# Side-chain requirements of a minibinder against a Vibrio lipoprotein

The target is the ABC-type transport auxiliary lipoprotein component domain-containing protein from Vibrio.

Target sequence: MRKLFISLVMSVGLLGCATPTDGTNSYLLPESTMNKPIFKVKTRVELPDYLDTIGIAYRKSENELVSARKHVWAENLEGLLEERINSSNAKESADKELTITFEQFNGSYTGNAEVKGTWVLMGKGDTEISRSTFDIKVPLKADGYEALVQALGEGLDEALLYIQTEVR

Starting binder sequence: DHERERLITQIRVYFRVFRHIRPDDAELNAGYAEFLNVEELTDEELREIYDLLQEKHAEVLARR

Computed backbone of the complex, before any changes:
């Protein structure tokens, strides 16, 4: 039986493209550089208030954090992080929950991306099974937010790999 | 080219973690010593280092 291919090459009539009016750049997390982590427990992400914005965070000094106005995450950061964290609700771990609380996910005046936080594994009856911290600094390879986003992705991958090897 | 850079980044991340959790593993230490000259490594040599890291990662996950 012969299949007839009708190749329809038409100009897409979606020309009225909206351009960013203020020069805002939107960023996704870089593609993961490792196999997707498999946490065999339900996993949640928690962010502090200053990361609950779309602006990419930058630490200007020891004590000052700012959120970029023209360099933003393409969507809510919590959603980006949870998508990267490929957790499963495996039946064998239904009574356990892993919470990853980020304290830092930002650029720094020191020339690093900073990925810092705490994970807590909870069991039945709000019983804490284990916890630990991660404090990762990744030097930027160049100036600018593209380099920062790449370094943040690398730091996130390192954190997730480390957590995966510790969570038992 | 993009694949090579991605592979190098994967290897770097794995070594940062495994230098902590498996500091006395002779195979990992030898692989890291080769990786310090990353600019001189072929794609095949990088794949061999990556394969070693994947094997060690599977060992860690299997003992959970």
């Amino acid at each position: 039986m012969r299949k007839l291919f009708i190749s329809l090459v038409m100009s897409v009539g979606l020309l009225g493209c909206a351009t960013p009016t203020d020069g805002t750049n939107s960023y996704l997390l870089p593609e993961s550089t490792m196999n997707k982590p498999i946490f065999k427990v339900k996993t949640r992400v928690e962010l502090p208030d200053y990361l609950d914005t779309i602006g990419i965070a930058y630490r200007k000094s020891e004590n000052e954090l700012v959120s970029a106005r023209k360099h933003v995450w393409a969507e809510n950061l919590e959603g980006l992080l949870e998508e990267r964290i490929n957790s499963s609700n495996a039946k064998e771990s239904a009574d356990k929950e892993l919470t990853i609380t980020f304290e830092q996910f930002n650029g720094s005046y020191t020339g690093n991306a900073e990925v810092k936080g705490t994970w807590v594994l909870m069991g039945k009856g709000d019983t804490e099974i284990s916890r630990s911290t991660f404090d990762i600094k990744v030097p930027l390879k160049a100036d600018g937010y593209e380099a920062l986003v790449q370094a943040l992705g690398e730091g996130l991958d390192e954190a997730l790999l480390y957590i995966q090897t510790e969570v038992r | 080219d993009h694949e090579r850079e991605r592979l190098i980044t994967q290897i770097r991340v794995y070594f940062r973690v495994f230098r902590h959790i498996r500091p006395d593993d002779a195979e990992l230490n030898a692989g890291y010593a080769e990786f310090l000259n990353v600019e001189e490594l072929t794609d095949e040599e990088l794949r061999e280092i990556y394969d070693l890291l994947q094997e060690k990662h599977a060992e860690v996950l299997a003992r959970r």

All structures here are computed, and every verdict on binding comes from a predicted interface, not an experiment.

## Helix 1 and the target's loop and helix

The first mutant, R6F, is a poorer predicted binder than the starting design. Arg6, in the binder's first helix, hydrogen-bonds to the backbone of target Ser32 and rests against Thr33. A phenyl ring cannot donate that bond, which may be why the mutant cannot be placed reliably on the target.

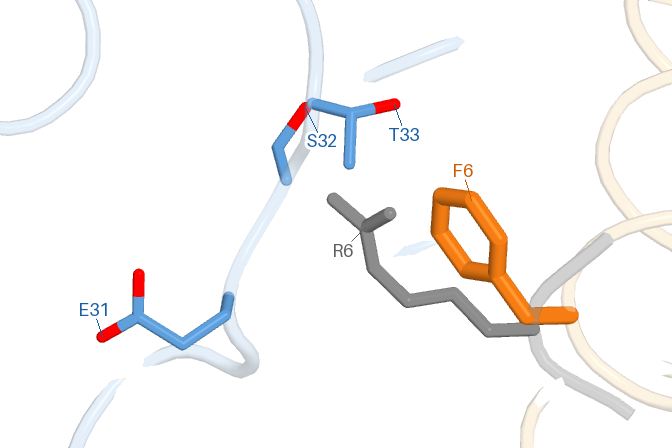
R6F beside target Glu31, Ser32 and Thr33, with the old side chain in gray, the new one in orange and target residues in blue. These views use one predicted model apiece and draw its polar contacts as dashes; the description keeps to bonds found in a majority of the models.

Further along helix 1, V17I is expected to reduce affinity. Val17 lies against target Leu161 and Tyr162, and with isoleucine the model finds no dependable binding mode. Both side chains are hydrophobic and β-branched, so the likely difficulty is an extra carbon in a space that valine already fills.

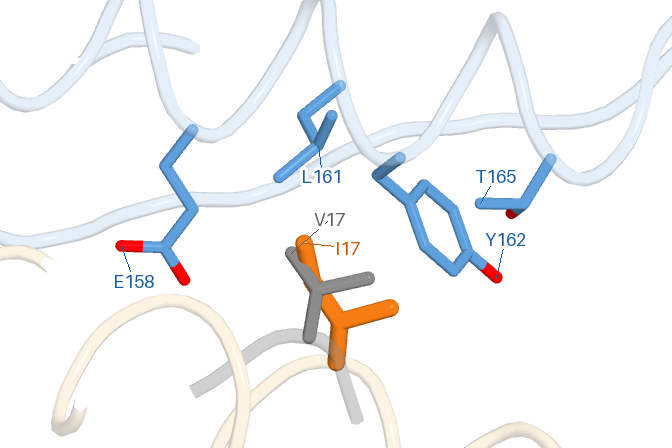
V17I with target Glu158, Leu161, Tyr162 and Thr165.

The edit L7M is computed to be favorable, and this mutant becomes the best design so far. Neither leucine nor methionine touches the target consistently, but contacts shift elsewhere on helix 1. Arg12 gains a salt bridge to target Glu154, Val13 reaches Asp157 and Val17 reaches Glu158, while Tyr14 leaves Met34. The benefit may be indirect, arising from a small change in how the helix sits.

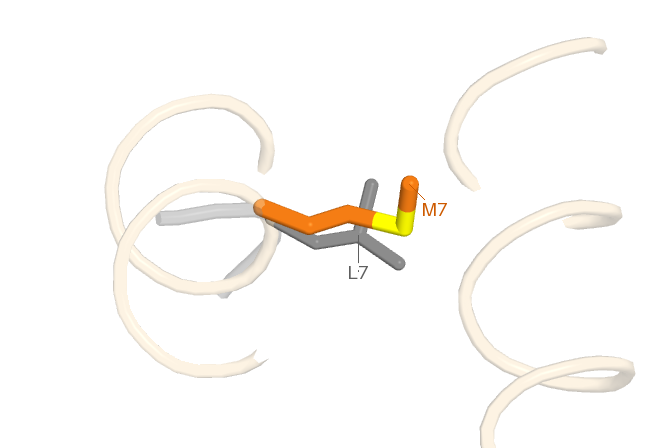
L7M, with no target residue near enough to be drawn.

With Met7 carried forward, V13P is expected to be a much weaker binder. Val13 nestles among Glu154, Asp157 and Glu158 of the target helix, whereas the proline mutant has no convincing docked structure. Proline lacks the amide hydrogen needed in mid-helix and probably distorts the segment that faces the target.

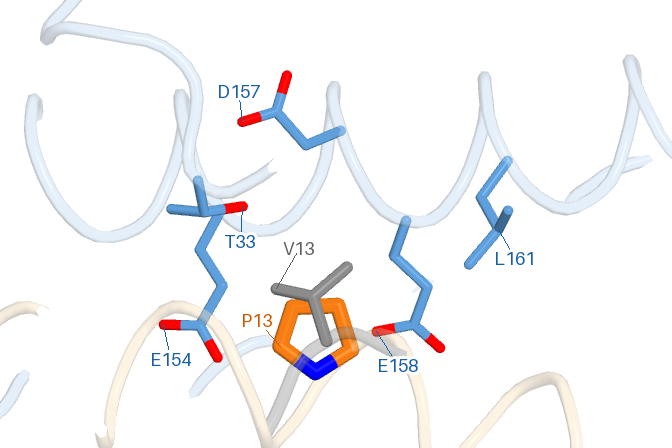
V13P with target Thr33, Glu154, Asp157, Glu158 and Leu161.

R6Q is computed to be unfavorable. In the best design so far, Arg6 forms a salt bridge with target Glu31 as well as its hydrogen bond to the Ser32 backbone. Glutamine preserves the hydrogen bond but loses the salt bridge. Since phenylalanine is also neutral, both results point to a need for positive charge beside this loop.

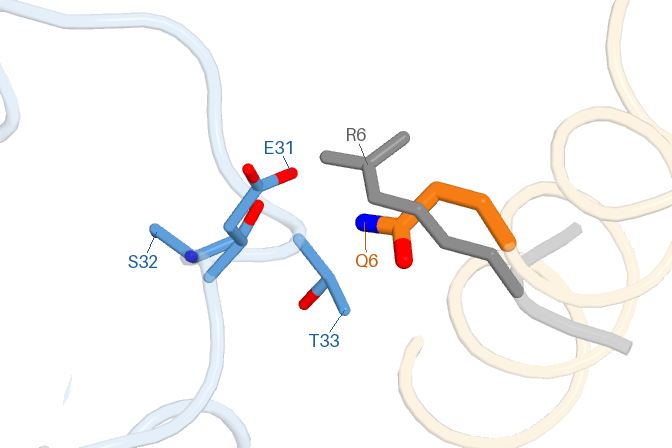
R6Q beside target Glu31, Ser32 and Thr33.

The mutant V13Y is a far poorer predicted binder. Valine's close fit against target Glu154, Asp157 and Glu158 gives way to an uncertain placement of the binder. A tyrosine ring is probably too large for the gap between the two helices. Taken with the proline result, this suggests that position 13 needs a compact residue that leaves the helix intact.

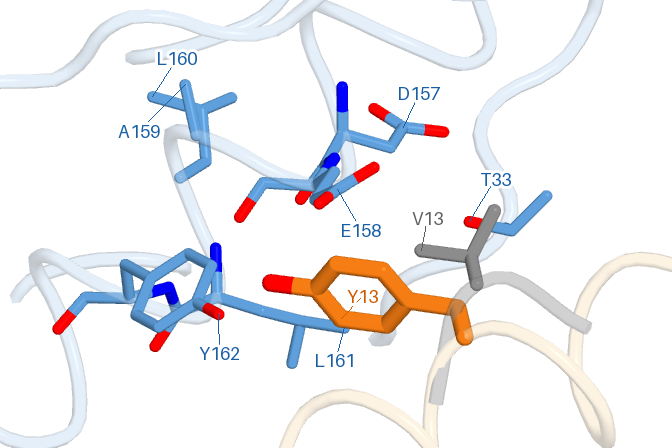
V13Y laid onto the earlier design's pose, with target residues including Thr33, Asp157, Glu158 and Leu161.

## Contacts around target Gln164 and Thr165

In the binder's third helix, L61I is expected to reduce affinity. Isoleucine touches target Gln164 as leucine does, but other contacts rearrange. Binder His57 exchanges its hydrogen bond to Gln164 for packing there and a bond to the Leu161 backbone, and binder Tyr50 gains a bond to target Thr33. On helix 1, Arg12 loses its salt bridge to Glu154 and His20 its contact with Tyr162. Branching nearer the backbone may shift the binder enough for these losses to outweigh the gains.

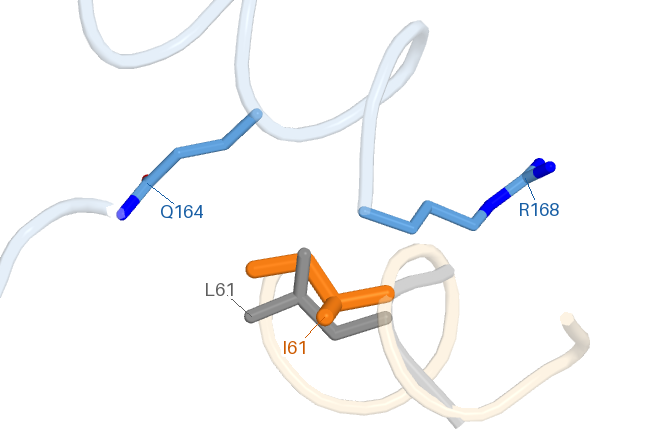
L61I with target Gln164 and Arg168.

A large drop in affinity is predicted for I21V. Ile21, late in helix 1, covers target Tyr162 and Thr165, and the valine mutant cannot be docked with any certainty. The edit removes just one carbon, which suggests that the full reach of isoleucine is needed to close this hydrophobic contact.

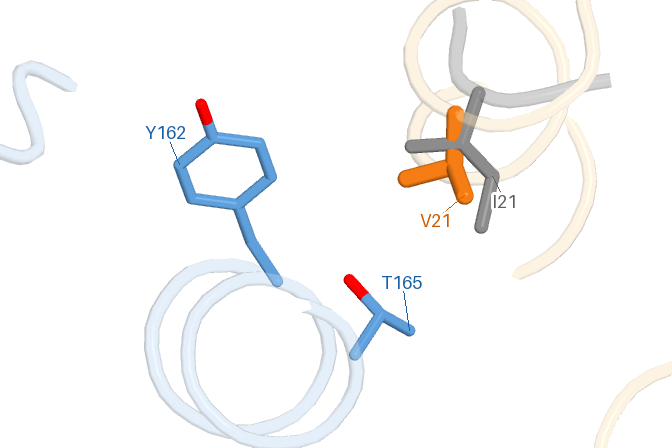
I21V with target Tyr162 and Thr165.

V60I is computed to be strongly unfavorable. Val60 meets target Thr165 from helix 3, and with isoleucine no well-defined complex emerges. The added carbon probably crowds the contact, so that Thr165 appears to select closely for size in the residues around it.

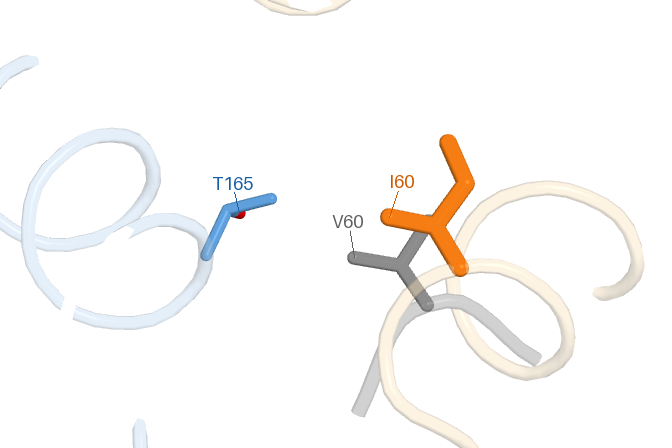
V60I next to target Thr165.

At the binder's C-terminus, R64V is expected to leave affinity about the same, and the edit is not kept. Arginine and valine each only graze target Arg168. With so little contact at this stage, the charge and length of the side chain seem to matter little.

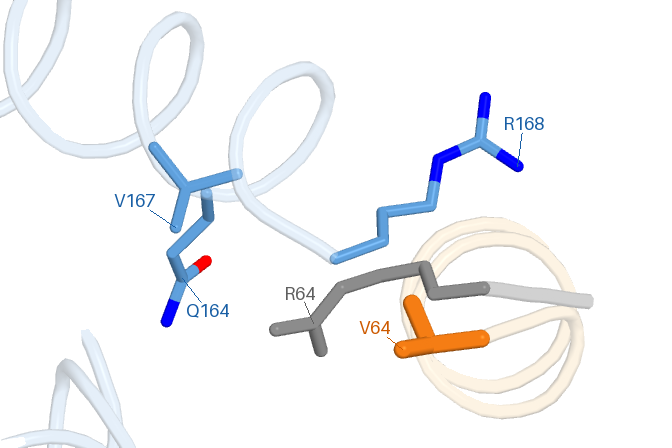
R64V with target Gln164, Val167 and Arg168.

## The polar surface around target Glu31 and Glu154

The mutant R12M is expected to be a much weaker binder. Arg12 on helix 1 lies close to the like charge of target Lys141, but it also forms a salt bridge with Glu154. Methionine removes both repulsion and attraction, and the binder's position becomes unreliable. The attraction is presumably the more important of the two.

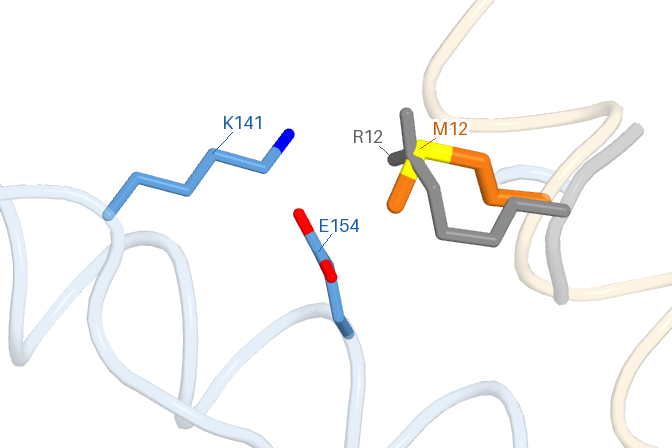
R12M with target Lys141 and Glu154.

For R6K, predicted affinity is essentially unchanged, and the design retains arginine. Lysine gives up the hydrogen bond to the backbone of target Ser32, but it keeps the salt bridge with Glu31 and lies against that residue. Glutamine keeps the bond without the charge and fares worse, so charge appears to be the main requirement at position 6.

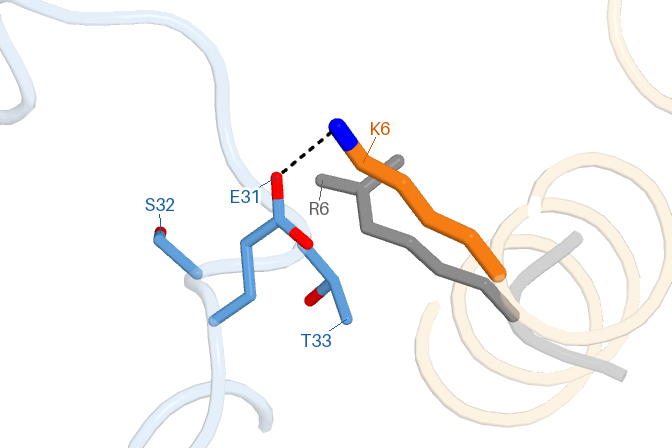
R6K beside target Glu31, Ser32 and Thr33.

R12Y gives a far poorer predicted binder. Tyrosine cannot replace the salt bridge from Arg12 to target Glu154, and the model again yields no trustworthy arrangement of the two proteins. A flexible neutral residue and an aromatic one thus fare alike, consistent with a need for positive charge despite the nearby target Lys141.

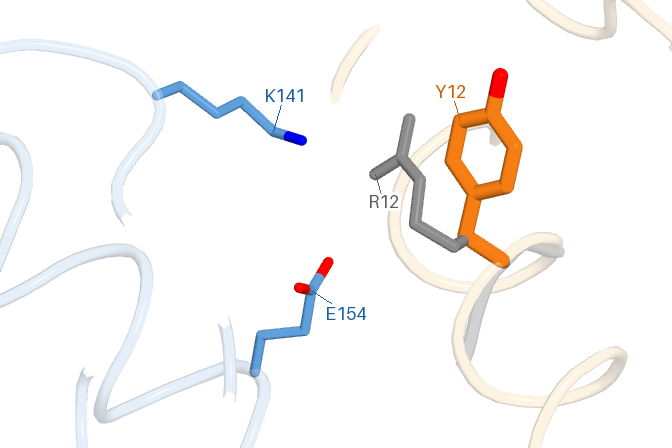
R12Y laid onto the earlier design's pose, with target Lys141 and Glu154.

One helical turn earlier, T9H is expected to reduce affinity sharply. Thr9 fits between Thr33 of the target loop and Glu154 of the target helix. The histidine mutant has no clear binding mode, plausibly because an imidazole ring is too bulky for this junction.

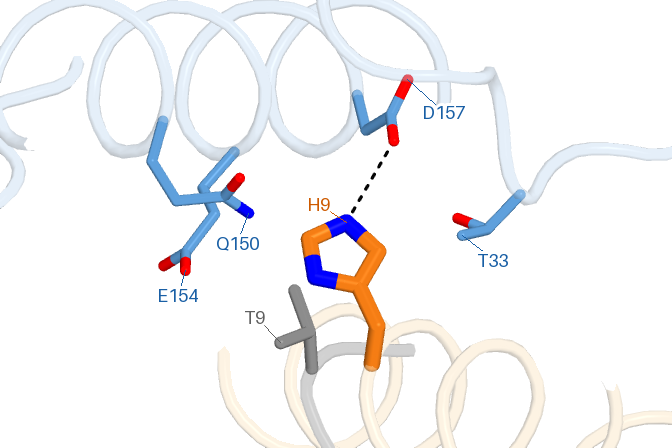
T9H with target Thr33, Gln150, Glu154 and Asp157.

## Packing along the target helix

The edit V60L is computed to be unfavorable. Leucine maintains valine's contact with target Thr165, but two neighbors on helix 3 lose theirs: His57 with target Leu161, and Leu61 with Gln164. The longer side chain may prop the helix away from the surface. Leucine is less damaging than isoleucine, yet both suggest that valine is as large as this site comfortably allows.

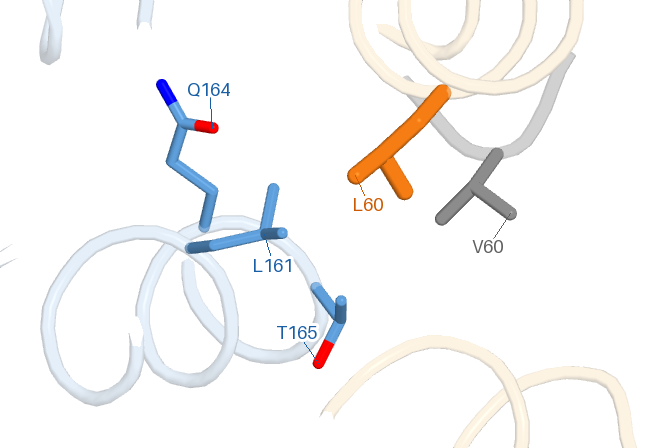
V60L with target Leu161, Gln164 and Thr165.

T9V is about as good a predicted binder as the best design so far, and it is not adopted. Valine retains the contact with target Glu154, though not that with Thr33. It resembles threonine in shape but has no hydroxyl group. Set beside the histidine result, this implies that small size matters more than polarity at position 9.

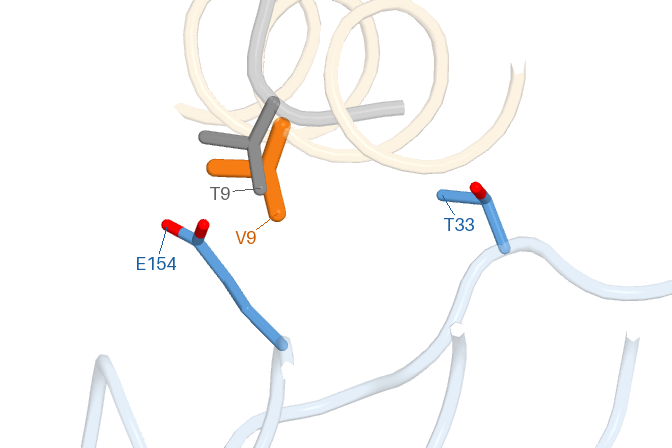
T9V with target Thr33 and Glu154.

H57Y is expected to enhance affinity, and it joins L7M in the best design so far. His57 on helix 3 touches target Leu161 and hydrogen-bonds to Gln164. Tyrosine keeps both interactions, adds a hydrogen bond to the Leu161 backbone and spreads its packing over Gln164 and Thr165. Binder Val17 loses contact with target Tyr162, but the larger ring and its hydroxyl seem to more than compensate on this partly polar surface.

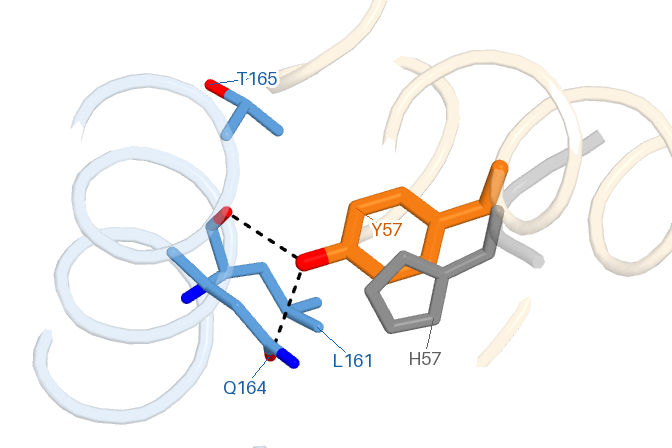
H57Y with target Leu161, Gln164 and Thr165.

The mutant H20K is expected to be a weaker binder than this design. His20 on helix 1 only brushes target Tyr162, whereas lysine forms a salt bridge with Glu158. The backbone of binder Leu61 also gains a hydrogen bond to target Arg168, while Thr9 loses its contact with Thr33. These changes do not readily explain the outcome, but they show that a new salt bridge is no guarantee of better predicted binding.

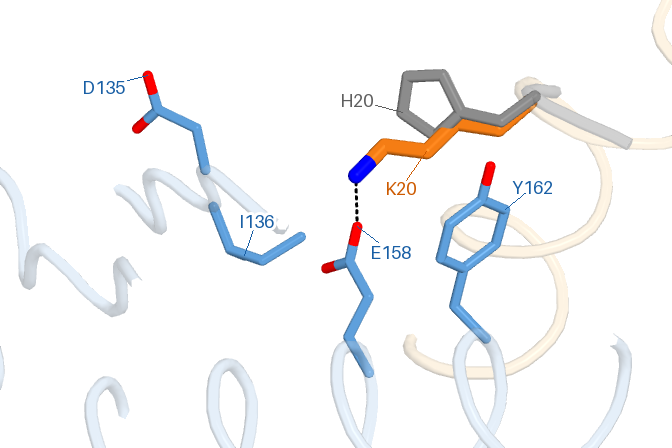
H20K with target Asp135, Ile136, Glu158 and Tyr162.

In the binder's second helix, V38A is computed to be favorable and is carried forward. Neither valine nor alanine makes a lasting contact with the target. Elsewhere, binder His20 now rests on target Ile136 and Glu158, and binder Arg64 hydrogen-bonds to the backbone of Gln164. Alanine is smaller and better suited to a helix, so it may let the bundle settle differently, although the contacts do not establish a mechanism.

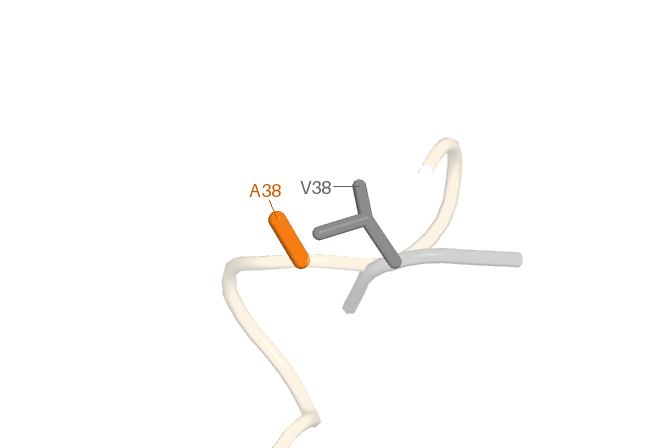
V38A, with no target residue near enough to be drawn.

## What the target asks of a binder

The best design overall combines L7M, H57Y and V38A. It is a much better predicted binder than the starting design, and its interface is modelled with confidence.

Final binder sequence: DHERERMITQIRVYFRVFRHIRPDDAELNAGYAEFLNAEELTDEELREIYDLLQEKYAEVLARR

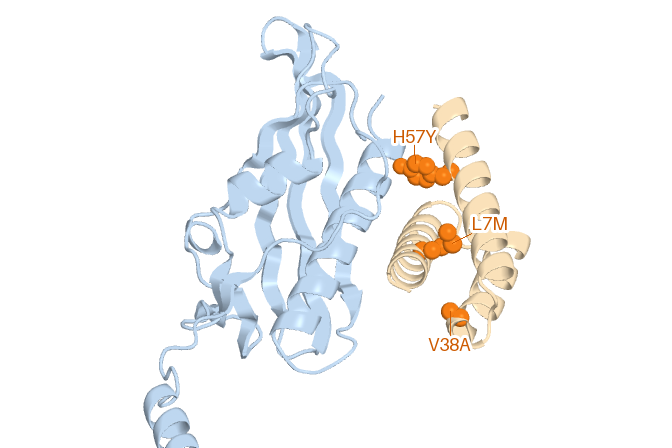
The whole final complex, with the target in pale blue, the binder in pale orange and the side chains that differ from the start as orange spheres.

The predictions favor a binder whose first and third helices lie against the target helix from Glu154 to Thr165, with helix 1 also reaching the loop at Glu31 to Thr33. On the acidic side of this site they favor positive charge: arginine or lysine at binder position 6 for target Glu31, and arginine at 12 for Glu154. Position 9 suits a small residue such as threonine or valine.

The packing positions appear closely matched in size. The preferred binder residues are valine at 13, 17 and 60, isoleucine at 21 and leucine at 61. Tyrosine at 57 offers both broad packing and hydrogen bonding around target Leu161 and Gln164, and histidine is preferred to lysine at 20. Away from the interface, methionine at 7 and alanine at 38 are favored, probably through their effect on neighboring parts of the binder.

The predictions argue against neutral residues at 6 or 12, bulky rings at 9 or 13, and proline in the middle of helix 1. They also caution against edits that look conservative, since adding one carbon at 17 or 60, or removing one at 21, is expected to reduce affinity.